# Nanobody design against a DUF3244 domain-containing protein

Target, a DUF3244 domain-containing protein: MKEVSLPAAIVHLSVVLPRFSEVGSYNVNVSKDKTGSQIIATGAGNAVERDGGKVSVNVMLDLRAAKPGAYFLATVRGTDNGTYYYPLKIN

Starting nanobody (numbered sequentially along the chain): EVQLVESGGGLVQAGGSLGLSCSASGLTISEYDMGWYRQAPGKQREFVARIDWIDSTDYADTVKGRFTISRDNAKNTVYLQMNSLKPEDTAVYYCSSDYFGEEDYWGQGTLVTVSS

Here is the predicted structure of the unmutated complex.
């Protein structure tokens, strides 16, 4: 259920952050593992409070060069580099 | 039925330490983001600490370096170790679960009072 599936294309995402996340600047990275090495795509956005009190960030990611497989999507909080990971599959 | 039951609250002197526990039933904590939140009288509930589904932790700035969240998946229990306590830490502390922003559950809370 929590694994997001995306095409190897330019994608526009709305990423819902954990409860009580700060609004403000975030980077969004796609990588092969949780160490932050081999970042294959990166984007940035401004997280805002949306419907139902959820905080989300809109970002554009260029996944066109990605090989199919399992990845991680990471949100990196601009104020202190706090990082949260989502499982991601690219088809 | 999901239940989250906090324990370990009480009265403690400033500079002291206190450990909180949250026993979960009806869900498997290793599949969830688990967290501690607190509410002081007359204030809004605020984030304290979270341990996510991959065991990464995050803390509010006001508690970093003093509080530690952990969990024991075999006991289905989440912990909050609170050190160097200040009167400003006085609050009802709530355990909560979150599944990627979906259905959340809350405990009834445990009162922590820090005297000067």

All structures and outcomes here were computational predictions, not assay results.

## The CDR2 and CDR3 loops

Trial 1, p.Trp53Tyr + p.Asp58Trp + p.Gly101Leu, was predicted to be severely damaging relative to the starting design, the initial reference. The binder's Trp53 had lain along target residues Tyr84 to Pro87, hydrogen-bonding to the Tyr85 backbone, while its Asp58 formed a salt bridge with target Arg77. The variant could not be placed reliably, and the smaller ring, lost charge or added bulk could each have contributed.

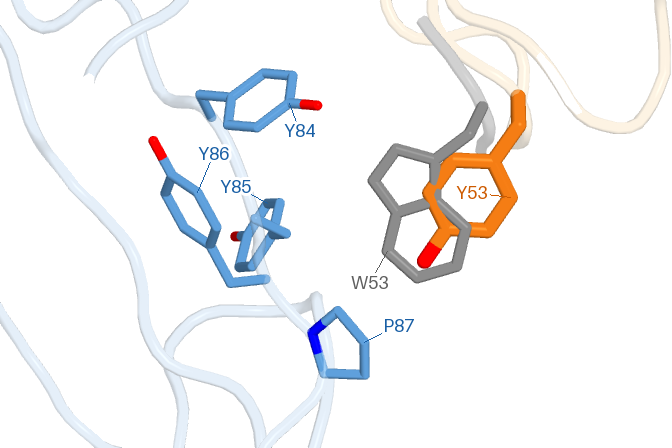
The p.Trp53Tyr swap overlaid on the earlier pose beside target Tyr84 to Pro87, with the old side chain gray, the new one orange and target residues blue. Dashes in these pictures mark polar contacts in a single prediction; only those that persist from model to model count as bonds in the text.

In trial 2, p.Ile54Leu + p.Ser97Phe + p.Gly101Lys was expected to reduce affinity sharply. The binder's Ile54 had rested against target Lys34 and Tyr85, and its Ser97 backbone had bonded to target Arg19. Gly101 had grazed target Lys54, so a lysine there may have been repelled, but no dependable pose emerged to check this.

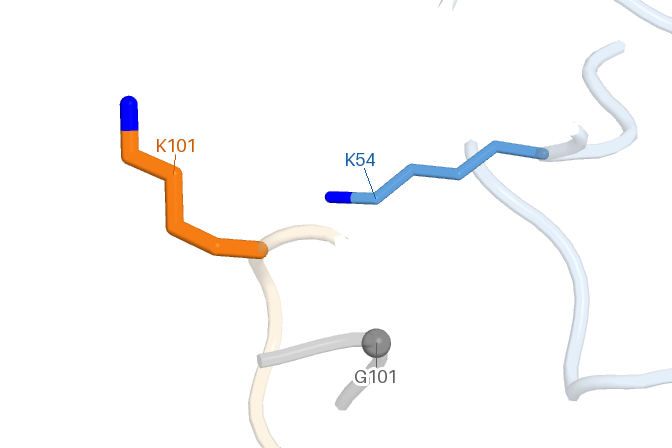
The p.Gly101Lys swap overlaid on the earlier pose near target Lys54.

## Around target Arg19

Trial 3 made the single swap p.Asp104Gln, which was predicted to be damaging. It removed the charge that had paired this CDR3 position with target Arg19. The binding mode became uncertain, however, so the lost salt bridge could not be established as the cause.

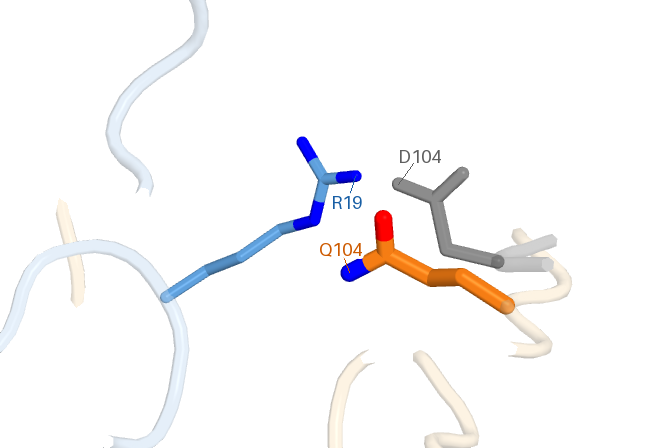
The p.Asp104Gln swap with target Arg19.

With p.Asp98Glu, trial 4 was expected to enhance affinity greatly. The binder's aspartate had only leaned on target Arg19, whereas glutamate also reached target Pro18 and hydrogen-bonded to the Arg19 backbone. The extra methylene probably brought the carboxylate within reach of the main chain. This variant became the reference.

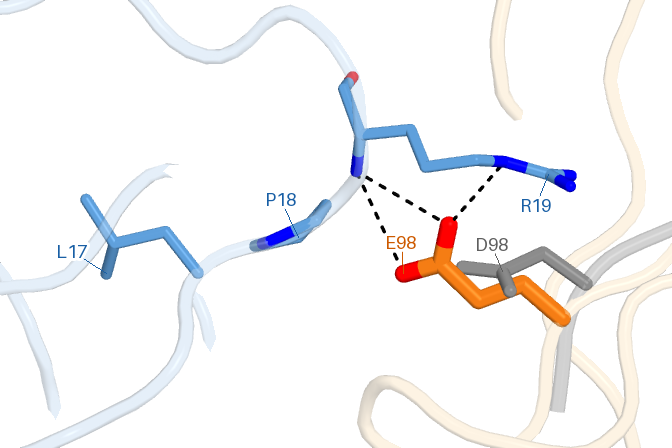
The p.Asp98Glu swap with target Leu17, Pro18 and Arg19.

## The loops facing target Tyr84, Arg19 and the N-terminus

Trial 5 combined p.Asp33Ile + p.Glu98Asp + p.Tyr99Val and was predicted to be highly damaging. It undid the glutamate, removed the group through which binder Asp33 had bonded to target Tyr84, and shortened Tyr99, which had covered target Met1 and Lys2. No convincing complex resulted. The reversion plausibly contributed, given trial 4.

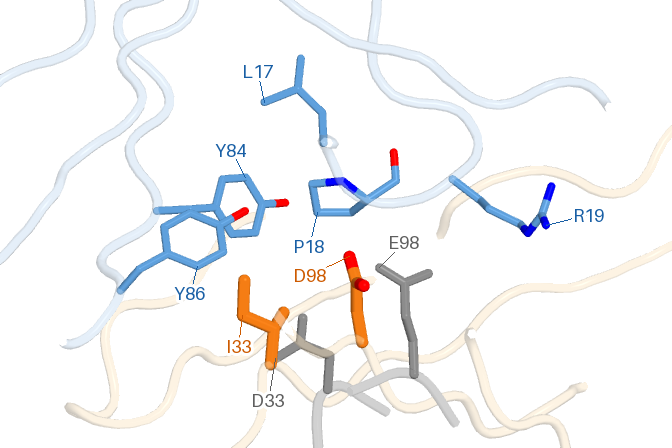
The p.Glu98Asp and p.Asp33Ile swaps with target Pro18, Arg19 and Tyr84.

A large drop in affinity was expected for trial 6, p.Ser56Asn + p.Thr57Ile + p.Phe100Gln. The binder's Ser56 and Thr57 had made no lasting contact, while its Phe100 had nestled against target Tyr84, Tyr86 and Pro87. Without a trustworthy pose, lost aromatic packing could not be distinguished from a disturbed CDR2 conformation.

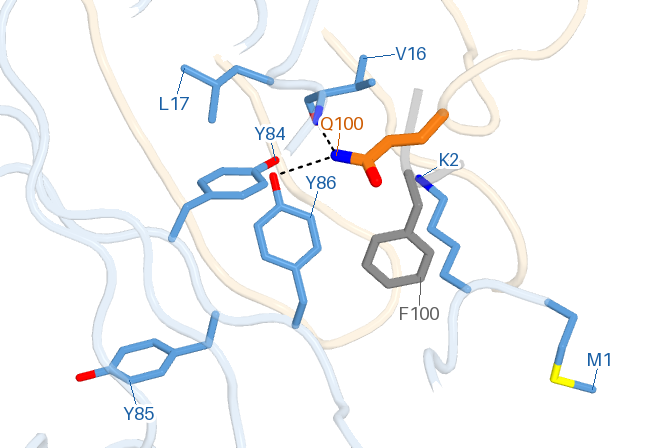
The p.Phe100Gln swap with target Met1, Lys2, Tyr84 and Tyr86.

Trial 7, p.Asp104Glu, was predicted to be tolerated, with essentially no change. Glutamate kept both the packing and the salt bridge with target Arg19, suggesting that these flexible side chains absorbed the extra length. The reference retained Asp104.

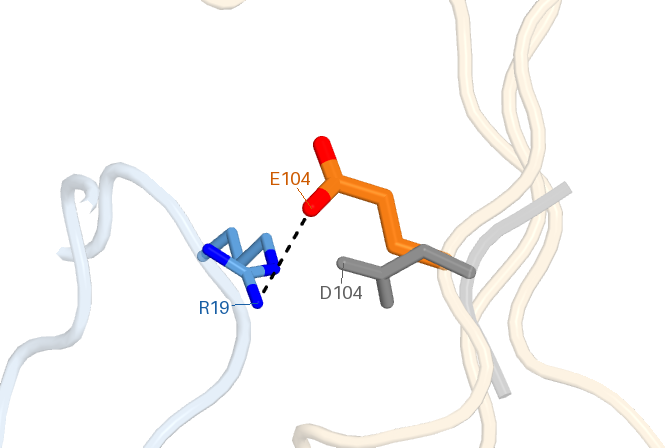
The p.Asp104Glu swap with target Arg19.

For trial 8, p.Phe100Leu + p.Gly101Trp + p.Glu102Asp, the prediction was severely damaging. The swaps removed the binder's Phe100 ring, placed an indole where glycine had skimmed target Val16 and Lys54, and shortened the acid paired with target Lys2. Crowding or lost loop flexibility was conceivable, but the variant's placement was too uncertain to say.

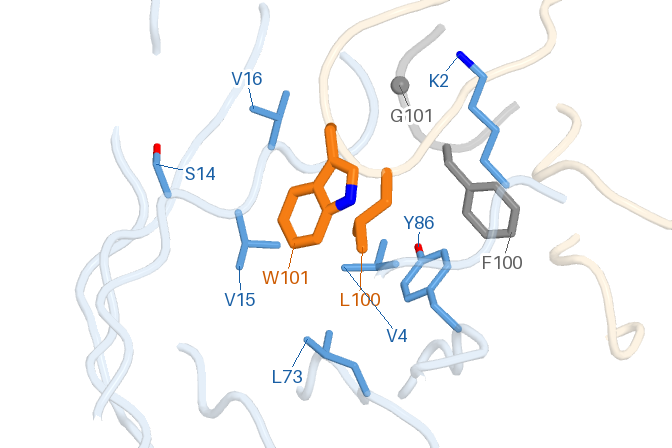
The p.Phe100Leu and p.Gly101Trp swaps with target Lys2, Val16 and Tyr86.

Trial 9 brought together p.Asp33Leu + p.Asp52Gln + p.Phe100Gln and was predicted to be advantageous. The binder's Leu33 gave up aspartate's hydrogen bond to target Tyr84 but packed against both that ring and Pro18, a surface suited to an aliphatic side chain. Binder Arg50 now bonded to Tyr84. Where Asp52 had merely touched Tyr84, Gln52 also hydrogen-bonded to the target backbone at Thr83 and Tyr85, as an amide can along an exposed strand edge.

The binder's Gln100 left the aromatic patch for target Met1 and Lys2, bonding to the Lys2 backbone, and its Trp53 exchanged contact with target Tyr84 for Phe72. No swap could be credited alone, although glutamine at 100 was evidently workable here despite trial 6. All three were carried forward in the new reference.

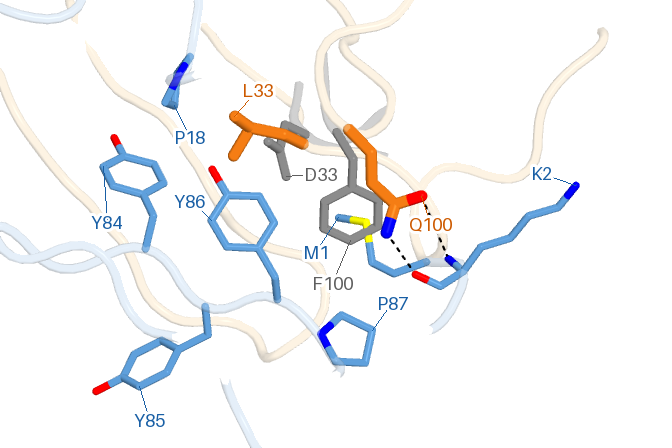
The p.Phe100Gln and p.Asp33Leu swaps with target Met1, Lys2, Pro18 and Tyr84 to Pro87.

## The margins of the Tyr84 and Arg19 patches

Trial 10, p.Ile54Ala + p.Ser56Tyr + p.Tyr99Arg, was expected to reduce affinity substantially. The binder's Ala54 lost target Tyr85 and only brushed Lys34, although Tyr56 picked up Tyr85. Arg99 stayed against target Met1 and Lys2 but lost the backbone hydrogen bond, and brought positive charge near a lysine. Binder Gln52, Trp53 and Gln100 also shed bonds to the target backbone, suggesting a general loosening that the new packing did not offset.

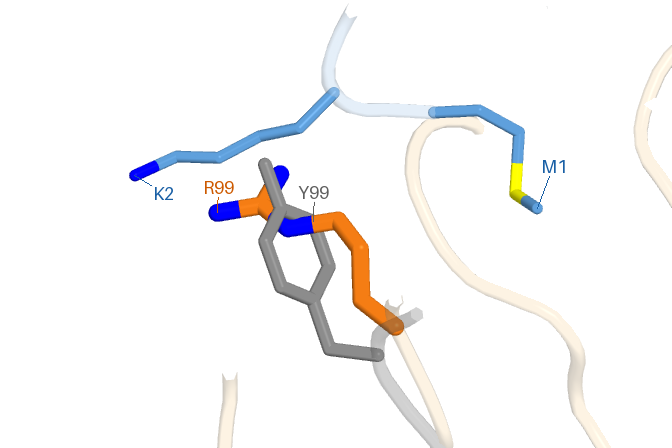
The p.Tyr99Arg swap with target Met1 and Lys2.

In trial 11, p.Arg50His was predicted to be tolerated, and the reference stood. Histidine preserved the packing on target Pro18 and Tyr84 and the hydrogen bond to Tyr84. It lost arginine's bond to the target Arg19 backbone, but binder Tyr37 supplied one instead, and the like-charge approach to target Arg77 disappeared. These changes apparently balanced.

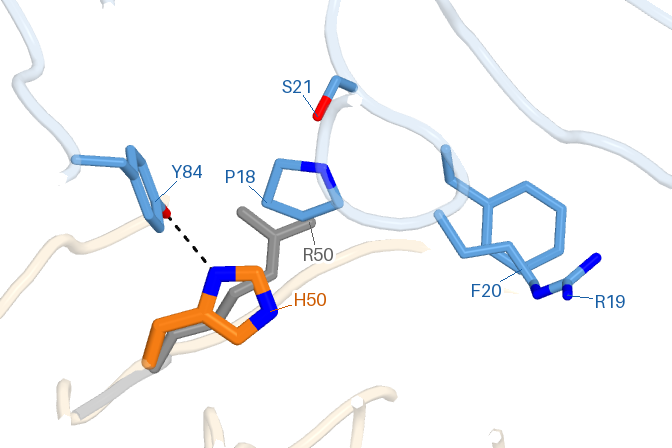
The p.Arg50His swap with target Pro18, Arg19 and Tyr84.

Little change in affinity was expected from trial 12, p.Asp104Asn, which was not adopted. Asparagine lost the salt bridge with target Arg19 and made no persistent contact, so that ion pair seemed dispensable in this reference. The contacts did not explain why glutamine had fared worse in trial 3, though that trial used a different background.

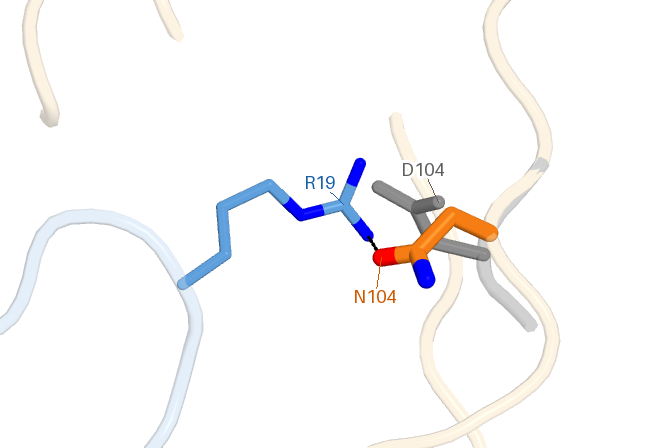
The p.Asp104Asn swap with target Arg19.

## The Thr83 to Pro87 strand and its neighbours

Trial 13, p.Leu33Asn + p.Gln52Asp + p.Tyr99Glu, was predicted to be strongly damaging. The binder's Asn33 withdrew from target Pro18 and Tyr84, and its Asp52 lost the backbone bonds, only grazing Tyr84 and Tyr85. Glu99 kept tyrosine's contacts with target Met1 and Lys2, although binder Gln100 no longer packed on Lys2. The damage therefore more likely arose around the strand.

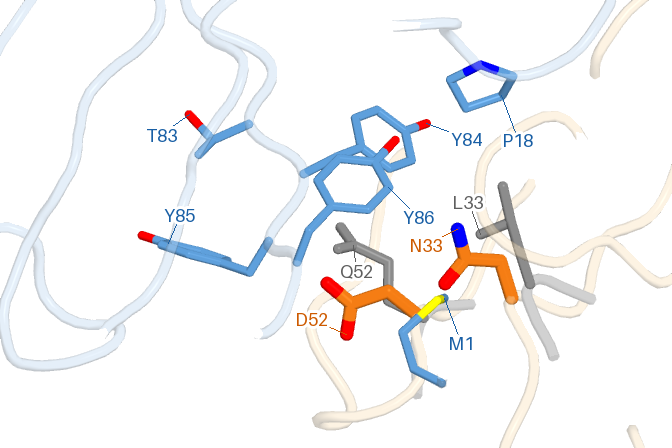
The p.Gln52Asp and p.Leu33Asn swaps with target Pro18 and Thr83 to Tyr85.

On its own, p.Gln52Ala in trial 14 was expected to reduce affinity drastically. Alanine had neither the amide to bond with the target backbone at Thr83 and Tyr85 nor the length to cover Tyr84 as glutamine had. No credible pose was found, consistent with Gln52 anchoring this reference.

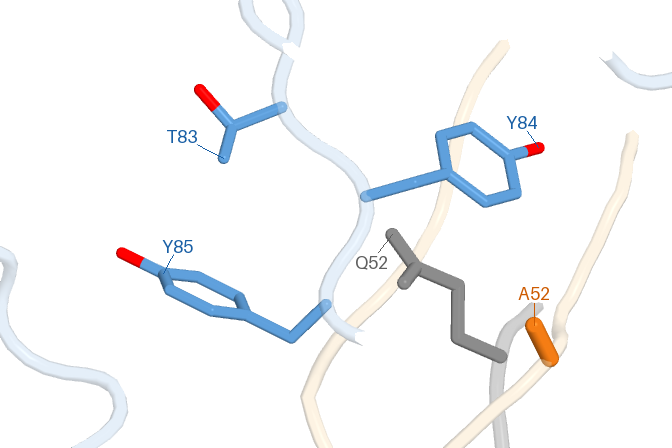
The p.Gln52Ala swap with target Thr83, Tyr84 and Tyr85.

Trial 15 introduced p.Leu33Ser, predicted to be damaging. Serine still touched target Tyr84 but no longer reached Pro18. Binder Arg50 and Asp58 both lost their hydrogen bonds to Tyr84, and Arg50 also released the target Arg19 backbone, while binder Ser56 gained packing on Tyr85. Leucine's bulk thus seemed both to fill space and to steady the surrounding polar network.

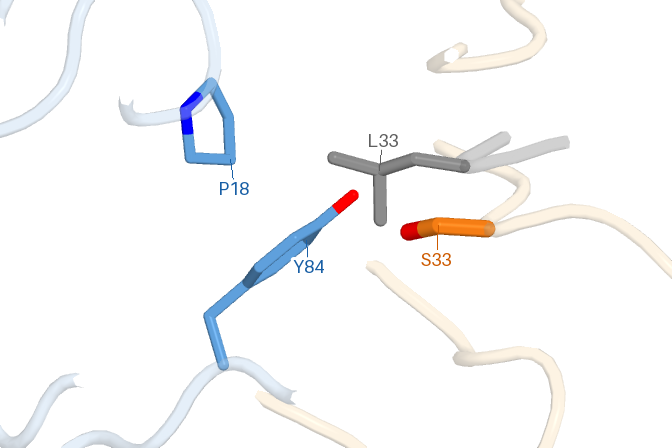
The p.Leu33Ser swap with target Pro18 and Tyr84.

Affinity was expected to fall steeply in trial 16, p.Gln52Asp + p.Glu98Asp + p.Tyr99Glu. The variant had no well-defined pose. Shortening binder positions 52 and 98 together probably withdrew backbone hydrogen bonds from both the target strand and the Arg19 loop, though the share of Glu99 remained unknown.

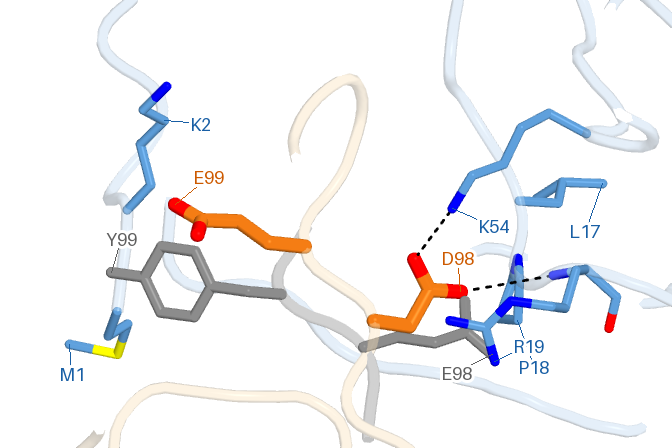
The p.Glu98Asp and p.Tyr99Glu swaps with target Met1, Lys2, Pro18 and Arg19.

Trial 17, p.Asp58Gly, was predicted to be very damaging. Despite lying near target Asp80, the binder's aspartate had paired with target Arg77 and both packed against and hydrogen-bonded to Tyr84. Glycine offered none of these side-chain interactions and may also have loosened the binder's backbone. The complex could no longer be modelled with confidence.

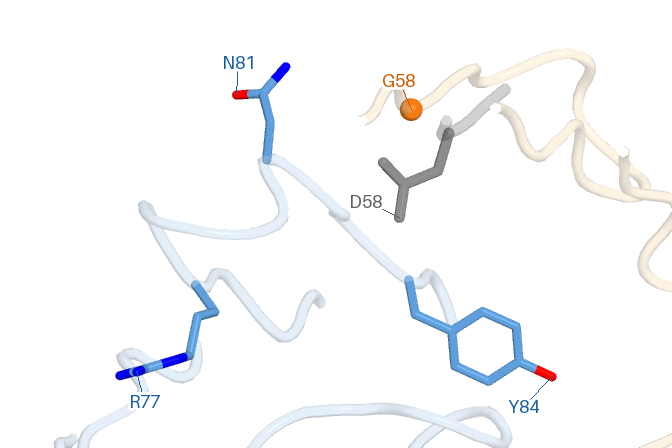
The p.Asp58Gly swap with target Arg77, Asn81 and Tyr84.

In trial 18, p.Glu31Tyr + p.Trp53Leu + p.Gln100Asp was expected to reduce affinity heavily. The binder's Tyr31 gained packing on target Met1, but its Leu53 kept only Met1 and Pro87, losing Phe72, Tyr85, Tyr86 and the backbone bond available to an indole NH. Asp100 left the target's N-terminus, and binder Lys64 lost its salt bridge with target Asp80. These losses presumably outweighed the gain, though none was isolated.

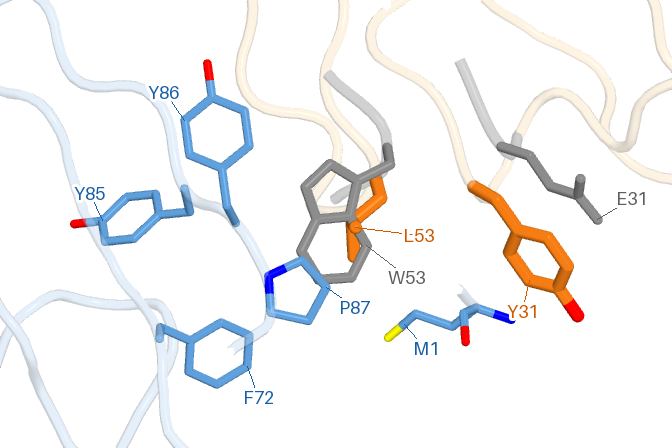
The p.Trp53Leu and p.Glu31Tyr swaps with target Met1, Phe72 and Tyr85 to Pro87.

## The whole interface

The best design was that of trial 9, carrying p.Asp33Leu + p.Asp52Gln + p.Asp98Glu + p.Phe100Gln. Its interface was modelled confidently, and it was expected to enhance affinity greatly over the start.

Final nanobody: EVQLVESGGGLVQAGGSLGLSCSASGLTISEYLMGWYRQAPGKQREFVARIQWIDSTDYADTVKGRFTISRDNAKNTVYLQMNSLKPEDTAVYYCSSEYQGEEDYWGQGTLVTVSS

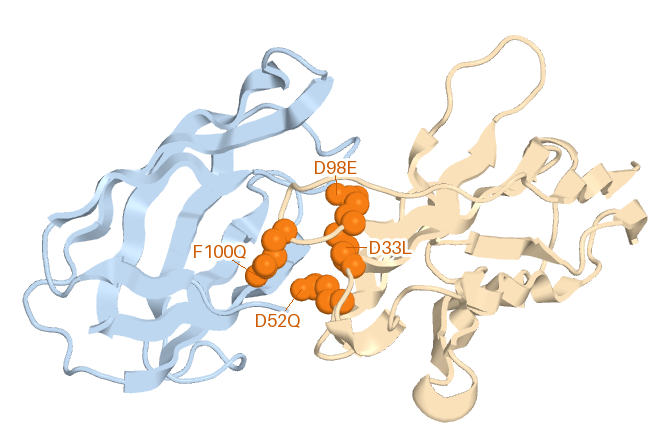
The final complex, target pale blue and binder pale orange, with side chains that differ from the start as orange spheres.

The predictions favored a binder that packed around target Pro18 and Tyr84 and reached exposed backbone on either side. Single swaps supported a bulky aliphatic residue at binder position 33, glutamine at 52 for the strand edge, aspartate at 58 for target Arg77 and Tyr84, and glutamate at 98 for the Arg19 backbone. Binder Trp53 and Ile54 against the strand, and Tyr99 and Gln100 at the target's N-terminus, completed the favored arrangement, although they were tested only in combinations.

There was latitude for histidine at binder position 50 and for glutamate or asparagine at 104, where glutamine had been unfavorable in the starting design. The predictions argued against shortening the side chains at 33, 52, 58 or 98 and, less directly, against replacing Trp53 or putting a large residue at Gly101.